# Substitutions in an antibody against a DUF1330 protein

A glutamate on a helix, beside a leucine, marks the site where this antibody Fv meets its target, a DUF1330 domain-containing protein from Alphaproteobacteria. Every structure and outcome here is a computer prediction, with no measurement of binding behind it.

Target sequence: MAAYVIVDSHIKNLEGMQEYIDKVGATLQPHGGQPIIAGTNIEIVEGDWNPNRVVVVQFPSMDAAKAWYNSPAYQEILPIRTANTDDKVILVEGL

Starting antibody: VH: QVQLVQSGAEVKKPGSSVKVSCKASGYTFTSSRTHWVRQAPGQGLEWMGWIDAAKDKTQYNEKFKGRVTITADKSTSTAYMELSSLRSEDTAVYYCARMEEVEVYWGQGTTVTVSS VL: DIQMTQSPSSLSASVGDRVTITCKASQNIYDLFAWYQQKPGKAPKSLISSVKPSHSGVPSRFSGSGSGTDFTLTISSLQPEDFATYFCQQLLTSLWTFGQGTKVEIK

A model of the two together, with the target as the first chain:
Amino acid sequence: MAAYVIVDSHIKNLEGMQEYIDKVGATLQPHGGQPIIAGTNIEIVEGDWNPNRVVVVQFPSMDAAKAWYNSPAYQEILPIRTANTDDKVILVEGL
Amino acid sequence: QVQLVQSGAEVKKPGSSVKVSCKASGYTFTSSRTHWVRQAPGQGLEWMGWIDAAKDKTQYNEKFKGRVTITADKSTSTAYMELSSLRSEDTAVYYCARMEEVEVYWGQGTTVTVSS
Amino acid sequence: DIQMTQSPSSLSASVGDRVTITCKASQNIYDLFAWYQQKPGKAPKSLISSVKPSHSGVPSRFSGSGSGTDFTLTISSLQPEDFATYFCQQLLTSLWTFGQGTKVEIK
């Protein structure tokens, strides 16, 4: 079953994110992570919620997604994202 | 709110230098880079370089490397762009700009005219 | 460097027309792009940051769409004050690159 990392993102400092942006793709590839959604073109159909920028990364399994998040390569750049964003991150298993 | 106020128009002779100032207010000057962009008459926007005053780092467009120097004075929250060995092709409006979050804010522009 | 190619380079339209301007990036820039309006003798003005209006004062007739490499600015009902040149910009890198501009003429 595929798994999804889903992010509601607020970039506080896009220029501070440059190293993360340059490096994050290389951290995803060994674990089969593929970005499939990145955008601010969001239509609120119903409900009182206010996502800002939604990112979805697909992985081949929940174990792959967790292995990526905990990998030394990702953990090295993770502080760059947390310092320069106000992100909410969840992992969701697919059907 | 956020303001970038630039120095006044300049008329220069070929071979001389010009130094344009950009005073920031309404934000922490060191929290973002200051970019310089120029626009020749009837032309598009051309990025020249940036300075990160907090890290004391610069990056330049290779087209201008060797002729452009970007500096900053943190005590006055002011960035400077100096272009040397001026030619008639350097006649343009010079803008400073900064990014806050994902949005770019522009100075009012400084007209530099290079003529004999 | 990431190249941004706008089309058309100019267009003529009547008040009330729907106007569409496109910008193509030479590589995937995700949703990291912006649109600017520039009137003669004035600095560029932020219009769209990513696909959202830059601020509450941007008229609702301006909308942005797209992600990846293909981006669109739409003016749903052109007004006389919309006579201007429009530029796109990629925001993926700090080596800023701009589209060459689209001049919108009212006629």

H: and L: mark the antibody's heavy and light chains, each numbered sequentially; unprefixed residues are the target's. Initially, the heavy chain gathers around Leu14 and Glu15, while the light chain reaches from Leu14 and Gln18 to Ala38, Gly39 and Arg53. Each candidate is built from and compared with the reference, the best design so far.

## Serine in place of L:Asp31, tyrosine in place of L:Leu91

Q: L:Asp31 in CDR-L1 lies against Ala38 and Gly39 and forms a salt bridge with Arg53. L:Leu91 in CDR-L3 rests on Leu14. Is this candidate a stronger binder?

A: No, it is predicted to be weaker. The tyrosine still meets Leu14, and the serine hydrogen-bonds to Ala38's backbone. Losing the aspartate's packing and charge may be the cost, though the substitutions are not separated.

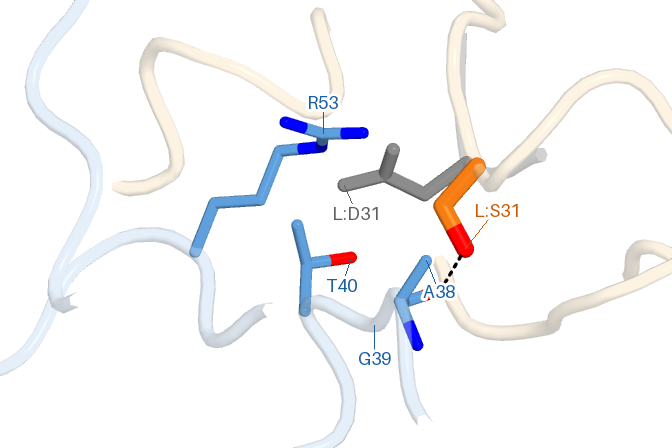
Serine in place of L:Asp31 near Ala38, Gly39 and Arg53, with the old side chain gray, the new orange and target residues blue. Throughout, dashed lines are the polar contacts of just the one model drawn; the text follows the consensus of the predictions, so the two can differ.

## Histidine in place of H:Ser32, threonine in place of H:Met99

Q: H:Ser32 in CDR-H1 grazes Glu15, while H:Met99 in CDR-H3 covers Leu14 and Glu15. Do these substitutions hurt or help binding?

A: They hurt, in the model. The histidine stays peripheral, and threonine keeps only Glu15, probably being too short to cover the hydrophobic Leu14.

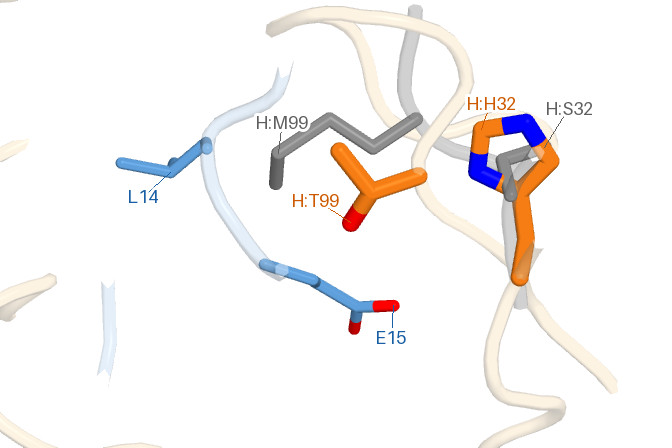
Threonine in place of H:Met99 and histidine in place of H:Ser32, with Leu14 and Glu15.

## Arginine in place of L:Tyr30, phenylalanine in place of L:Leu92

Q: L:Tyr30 brushes Ala38, and L:Leu92 makes a backbone hydrogen bond to Gln18. Is this pair likely to harm binding?

A: No, it is likely neutral, and the reference stays. Phenylalanine keeps the bond and adds packing on Ile21, but the arginine sits near the like-charged Arg53. Gain and penalty may cancel.

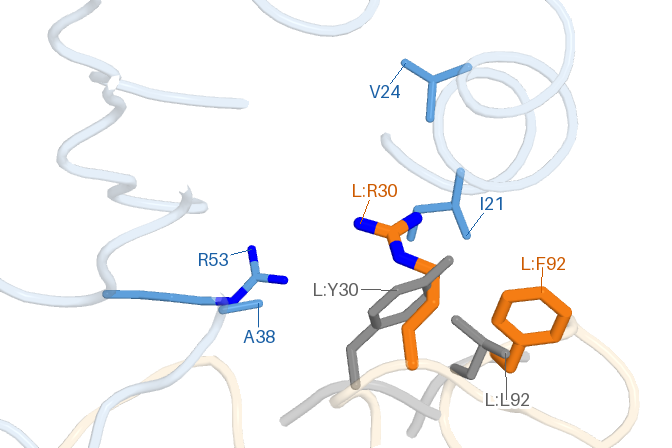
Phenylalanine in place of L:Leu92 and arginine in place of L:Tyr30, with Ile21, Ala38 and Arg53.

## Histidine in place of H:Glu101, lysine in place of L:Ser50

Q: H:Glu101 leans on Lys12 and bonds backbone to backbone with Leu14. L:Ser50 in CDR-L2 skims Thr40. Does this candidate bind more strongly?

A: No, weaker binding is predicted. Histidine keeps the Leu14 bond and hydrogen-bonds to Lys12's backbone, while the lysine makes a backbone bond to Thr40. L:Leu92 loses Gln18, however, which may offset those additions.

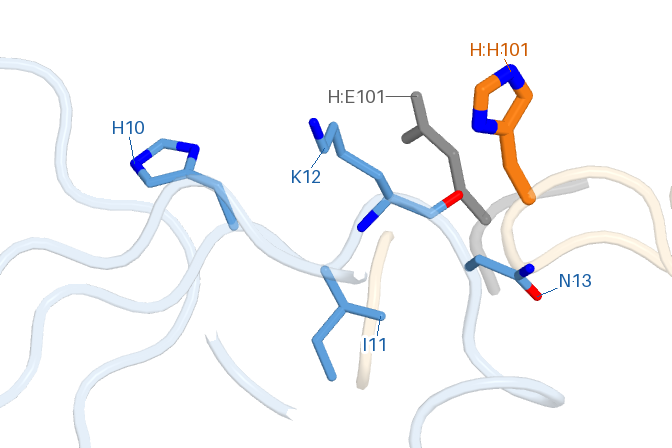
Histidine in place of H:Glu101, beside Lys12 and Asn13.

## Aspartate in place of H:Met99, threonine in place of L:Ser50

Q: H:Met99 spans Leu14 and Glu15, and L:Ser50 has little contact with Thr40. Will these changes hurt or help?

A: They are predicted to hurt badly. The model cannot place the antibody with confidence, so no new contacts can be read. Aspartate is the likelier cause, bringing negative charge toward Glu15 and removing hydrophobic cover from Leu14.

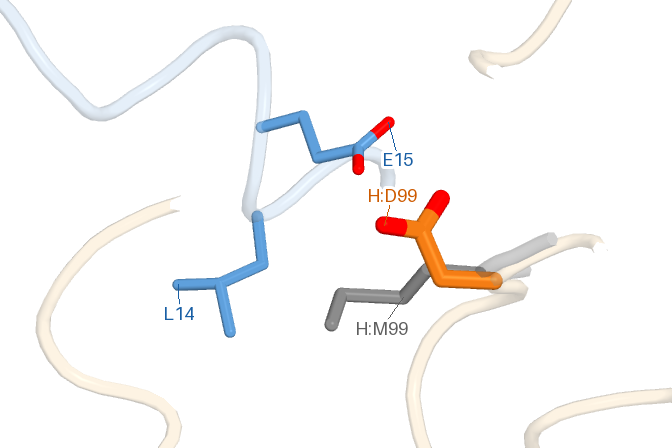
Aspartate in place of H:Met99, overlaid on the reference's pose beside Leu14 and Glu15.

## Leucine in place of H:Ser31, valine in place of L:Thr93

Q: These residues sit at the rim, H:Ser31 just reaching Asn13 and L:Thr93 just reaching Gln18. Is harm to binding likely?

A: Yes, it is likely. Leucine still only grazes Asn13, and valine brushes Gln18 and Asp22. The contacts offer no clear explanation.

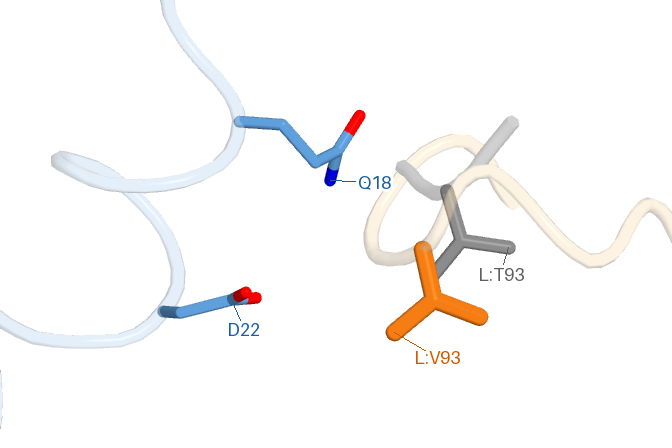
Valine in place of L:Thr93, near Gln18 and Asp22.

## Histidine in place of L:Tyr30, aspartate in place of L:Ser50

Q: L:Tyr30 lightly touches Ala38, as L:Ser50 does Thr40. Is this a stronger binder?

A: No, it is modelled as weaker. Aspartate hydrogen-bonds to Thr40 and H:Arg33 to Gln18, but histidine has no lasting contact and L:Leu92 loses its Gln18 bond. The losses apparently outweigh the gains.

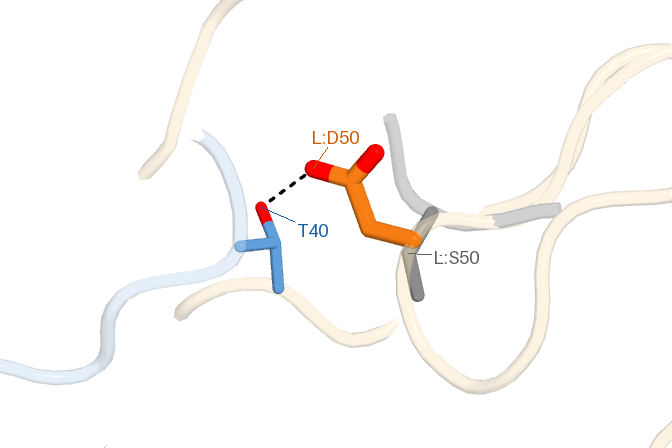
Aspartate in place of L:Ser50, beside Thr40.

## Asparagine in place of both H:Arg33 and L:Leu92

Q: H:Arg33 lies against Glu15 and makes a backbone hydrogen bond to it; L:Leu92 bonds similarly to Gln18. Do the asparagines hurt or help?

A: Neither, by prediction, so the reference stands. All these contacts survive, plausibly because backbone bonds depend little on the side chain.

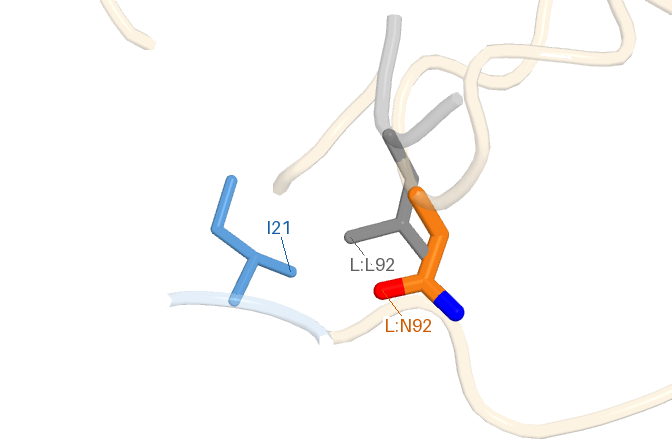
Asparagine in place of L:Leu92, near Ile21.

## Valine in place of L:Asp31

Q: L:Asp31 contacts Ala38 and Gly39 and pairs with Arg53. Is valine alone likely to harm binding?

A: Yes, great harm is predicted. Valine merely grazes Ala38, and L:Leu92 loses its Gln18 bond. Taken with the serine result, this suggests that the pocket favors aspartate's polar, charged tip.

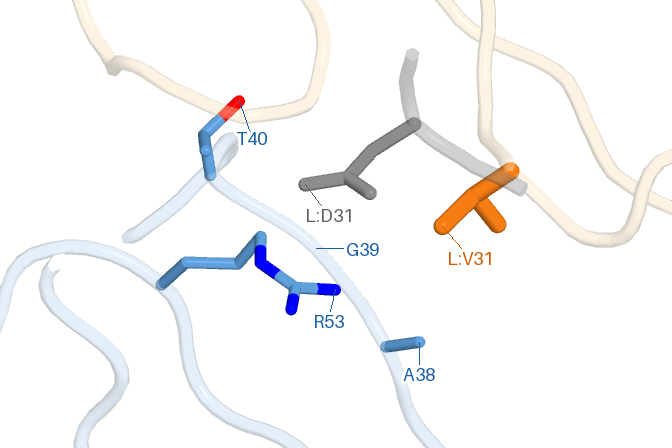
Valine in place of L:Asp31, among Ala38, Gly39, Thr40 and Arg53.

## Phenylalanine in place of L:Leu92, isoleucine in place of L:Ser94

Q: L:Leu92 holds Gln18 through a backbone bond, and L:Ser94 only brushes it. Does this candidate bind more strongly?

A: No, it is expected to bind about as well, and is not kept. Phenylalanine again reaches Ile21, while isoleucine packs against Gln18 and makes a backbone bond to it. Why this brings no gain is unclear.

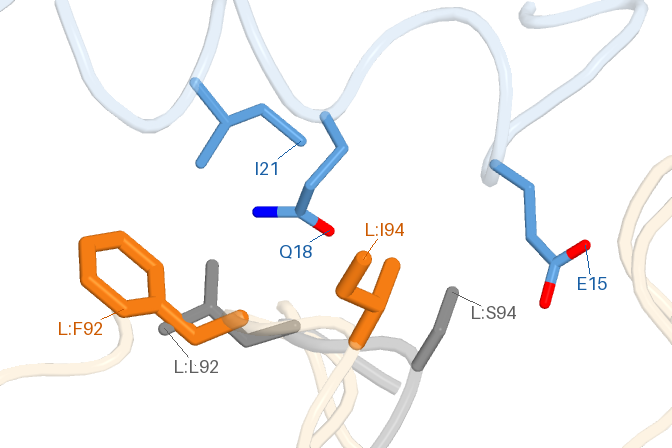
Phenylalanine in place of L:Leu92 and isoleucine in place of L:Ser94, with Gln18 and Ile21.

## Tyrosine in place of L:Phe33, arginine in place of L:Leu92

Q: L:Phe33 has no regular target contact, and L:Leu92 has its backbone bond to Gln18. Does this pair hurt or help?

A: It helps, in the model, and the candidate becomes the reference. Arginine lies along Ile21, hydrogen-bonds to its backbone and forms a salt bridge with Asp22. L:Leu91 and L:Ser94 gain backbone bonds to Gln18, and L:Gly64 to Asn41. Arginine's reach may explain this, but the tyrosine, though still out of contact, could help by adjusting the loops.

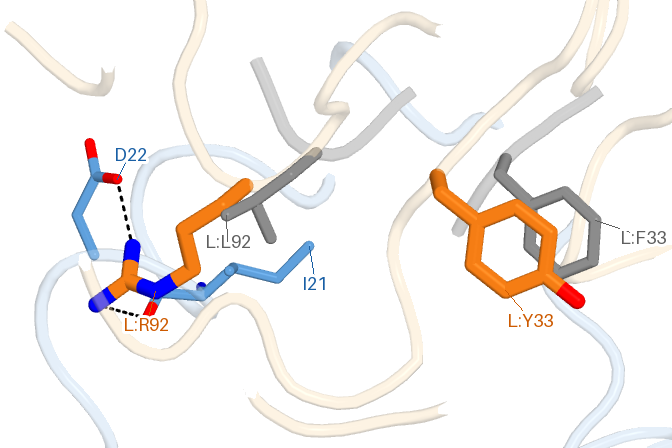
Arginine in place of L:Leu92 and tyrosine in place of L:Phe33, with Ile21 and Asp22.

## Glutamate in place of L:Leu32, phenylalanine in place of L:Leu91

Q: In the new reference, L:Leu32 rests on Ile21, and L:Leu91 meets Leu14 and bonds to Gln18. Is harm to binding likely?

A: Yes, severe harm is predicted. Phenylalanine preserves both contacts, but glutamate only skims Ile21 and Arg53, and L:Pro53 and L:Gly64 lose Asn52 and Asn41 respectively. A charge probably suits this hydrophobic spot poorly, although the bulkier ring may contribute.

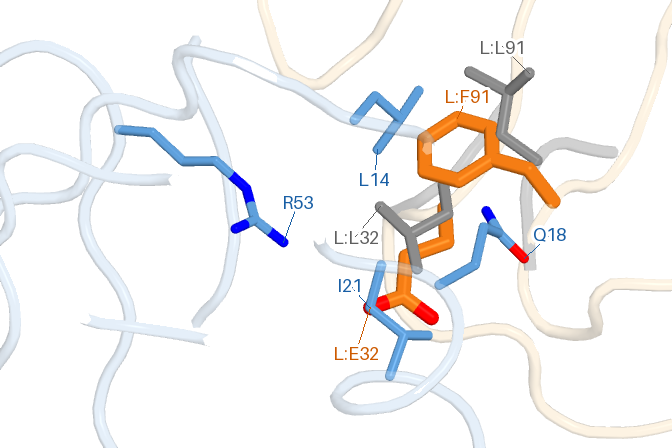
Phenylalanine in place of L:Leu91 and glutamate in place of L:Leu32, with Leu14, Gln18, Ile21 and Arg53.

## Valine in place of L:Tyr30, arginine in place of L:Trp96

Q: L:Tyr30 now lies on Pro35, and L:Trp96 hardly reaches Glu15. Is this a stronger binder?

A: No, it is predicted to be far weaker. Valine keeps Pro35 and arginine hydrogen-bonds to Gln18, but H:Met99 and H:Glu101 lose Leu14, and H:Val102 loses Ile11. The tryptophan may have been bracing CDR-H3.

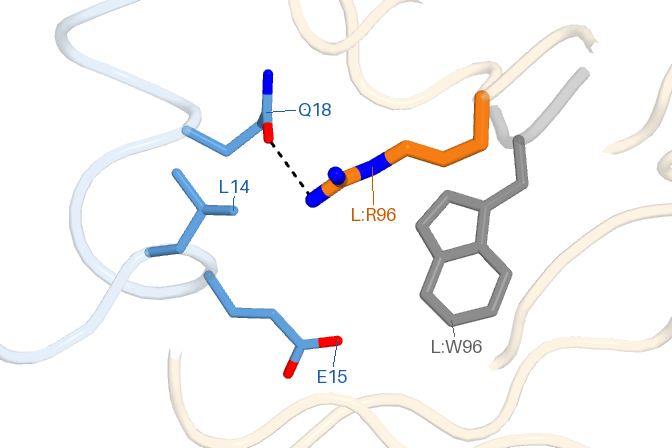
Arginine in place of L:Trp96, near Leu14, Glu15 and Gln18.

## Lysine in place of L:Thr93

Q: L:Thr93 brushes Gln18 and Asp22. Does lysine hurt or help?

A: Neither, the model suggests, so threonine stays. Lysine forms a salt bridge with Asp22, and Leu14 and Gln18 gain contacts, but CDR-L1 loses packing on Ile21, Pro35 and Ala38. It looks like an even trade.

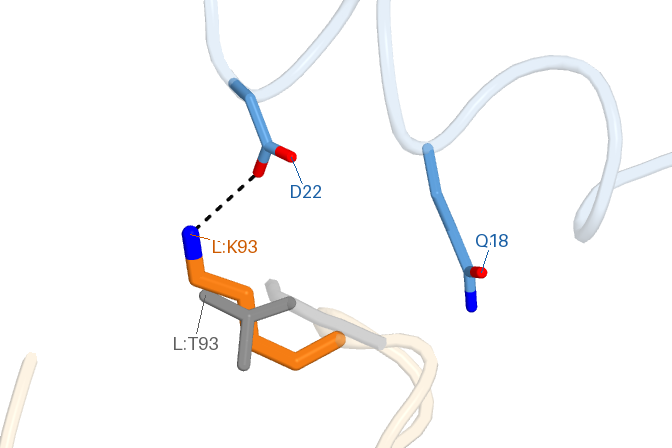
Lysine in place of L:Thr93, near Gln18 and Asp22.

## Threonine in place of H:Ser31, phenylalanine in place of L:Tyr30

Q: H:Ser31 now has no consistent contact, while L:Tyr30 sits against Pro35. Are these substitutions likely to harm binding?

A: No, they are likely beneficial, and both enter the reference. Threonine grazes Asn13 and phenylalanine keeps Pro35. Such small contact changes do not explain the gain or show which substitution supplies it.

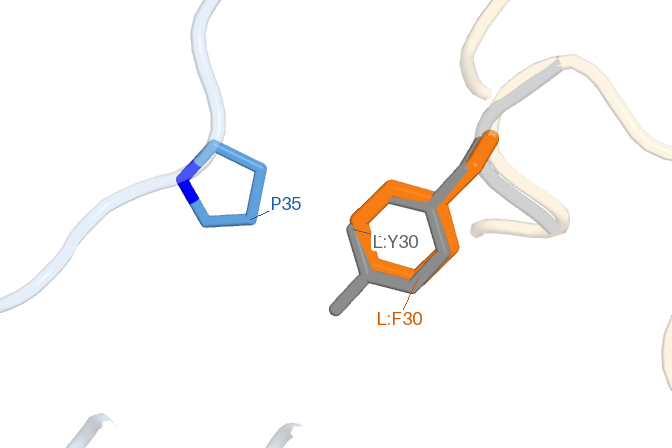
Phenylalanine in place of L:Tyr30, beside Pro35.

## Phenylalanine in place of L:Arg92

Q: L:Arg92 packs against Ile21, bonds to its backbone and pairs with Asp22. Does phenylalanine make a stronger binder?

A: Yes, stronger by prediction, and it joins the reference. Of those contacts, only the Ile21 packing remains. L:Phe30 gains Ala38 and a backbone bond to Arg53, L:Asp31 exchanges its salt bridge for a bond to Thr40's backbone, and L:Val51 leaves Ile11 and Arg53. The ring seems to suit Ile21 and let CDR-L1 resettle. Since it appeared earlier in neutral pairs, its value may depend on its neighbors.

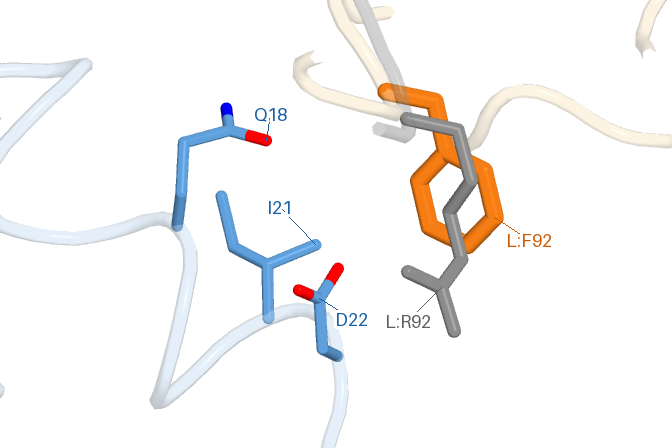
Phenylalanine in place of L:Arg92, with Gln18, Ile21 and Asp22.

## Tryptophan in place of H:Glu101, threonine in place of L:Lys52

Q: H:Glu101 bonds backbone to backbone with Leu14, and L:Lys52 skims Asn52. Do these changes hurt or help?

A: They hurt greatly, in the model. Tryptophan keeps the bond and packs against Lys12, while threonine loses touch with the target. The contacts hardly explain so large a drop, though both changes at H:101 remove an acid near Lys12.

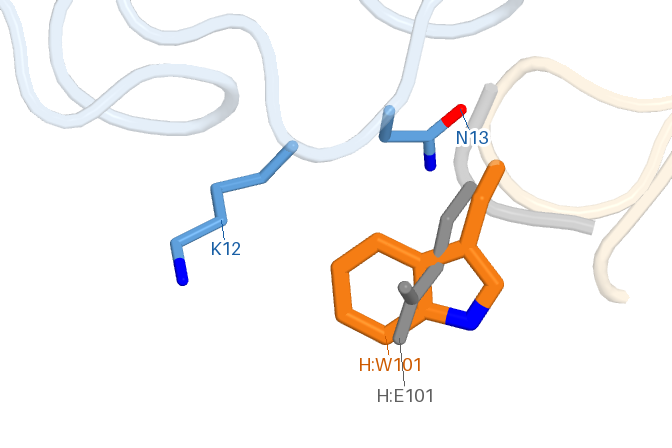
Tryptophan in place of H:Glu101, beside Lys12 and Asn13.

## The resulting design and what the target wants

The best design carries H:Thr31, L:Phe30, L:Tyr33 and L:Phe92. It is predicted to bind far better than the start, with a confidently modelled interface.

Final antibody: VH: QVQLVQSGAEVKKPGSSVKVSCKASGYTFTTSRTHWVRQAPGQGLEWMGWIDAAKDKTQYNEKFKGRVTITADKSTSTAYMELSSLRSEDTAVYYCARMEEVEVYWGQGTTVTVSS VL: DIQMTQSPSSLSASVGDRVTITCKASQNIFDLYAWYQQKPGKAPKSLISSVKPSHSGVPSRFSGSGSGTDFTLTISSLQPEDFATYFCQQLFTSLWTFGQGTKVEIK

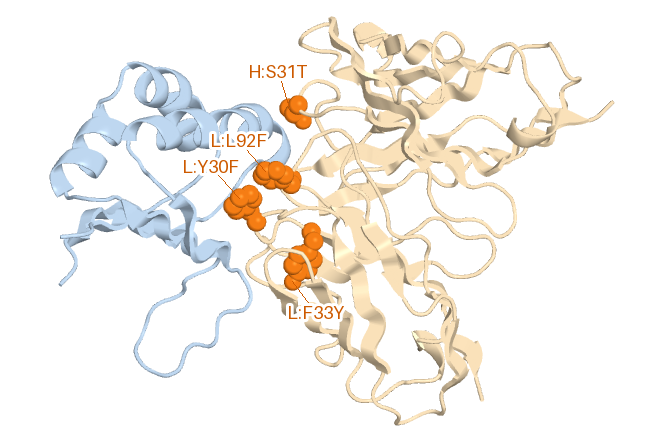
The final complex, with the target pale blue, the antibody pale orange and side chains that differ from the start as orange spheres.

Around Leu14 and Glu15, the predictions favor long, hydrophobic H:Met99, with L:Leu91 on Leu14 and H:Val102 on Ile11. H:His35 hydrogen-bonds to Glu15, as does position H:33 through a backbone bond that also survives with asparagine. H:Glu101 and L:Trp96 appear worth keeping, although they change only in pairs.

On the light chain, the predictions favor aromatic rings at L:92 against Ile21 and at L:30 against Pro35 and Ala38, with hydrophobic L:Leu32 and small L:Ser50 nearby. The clearest preference is for aspartate at L:31, beside Ala38, Gly39 and Thr40, even without its salt bridge.

The predictions argue against valine at L:31 and, less directly, against acids at H:99 or L:32, a short side chain at H:99 and larger rings at L:91. An added hydrogen bond or salt bridge does not by itself promise better modelled binding, especially when packing is lost elsewhere.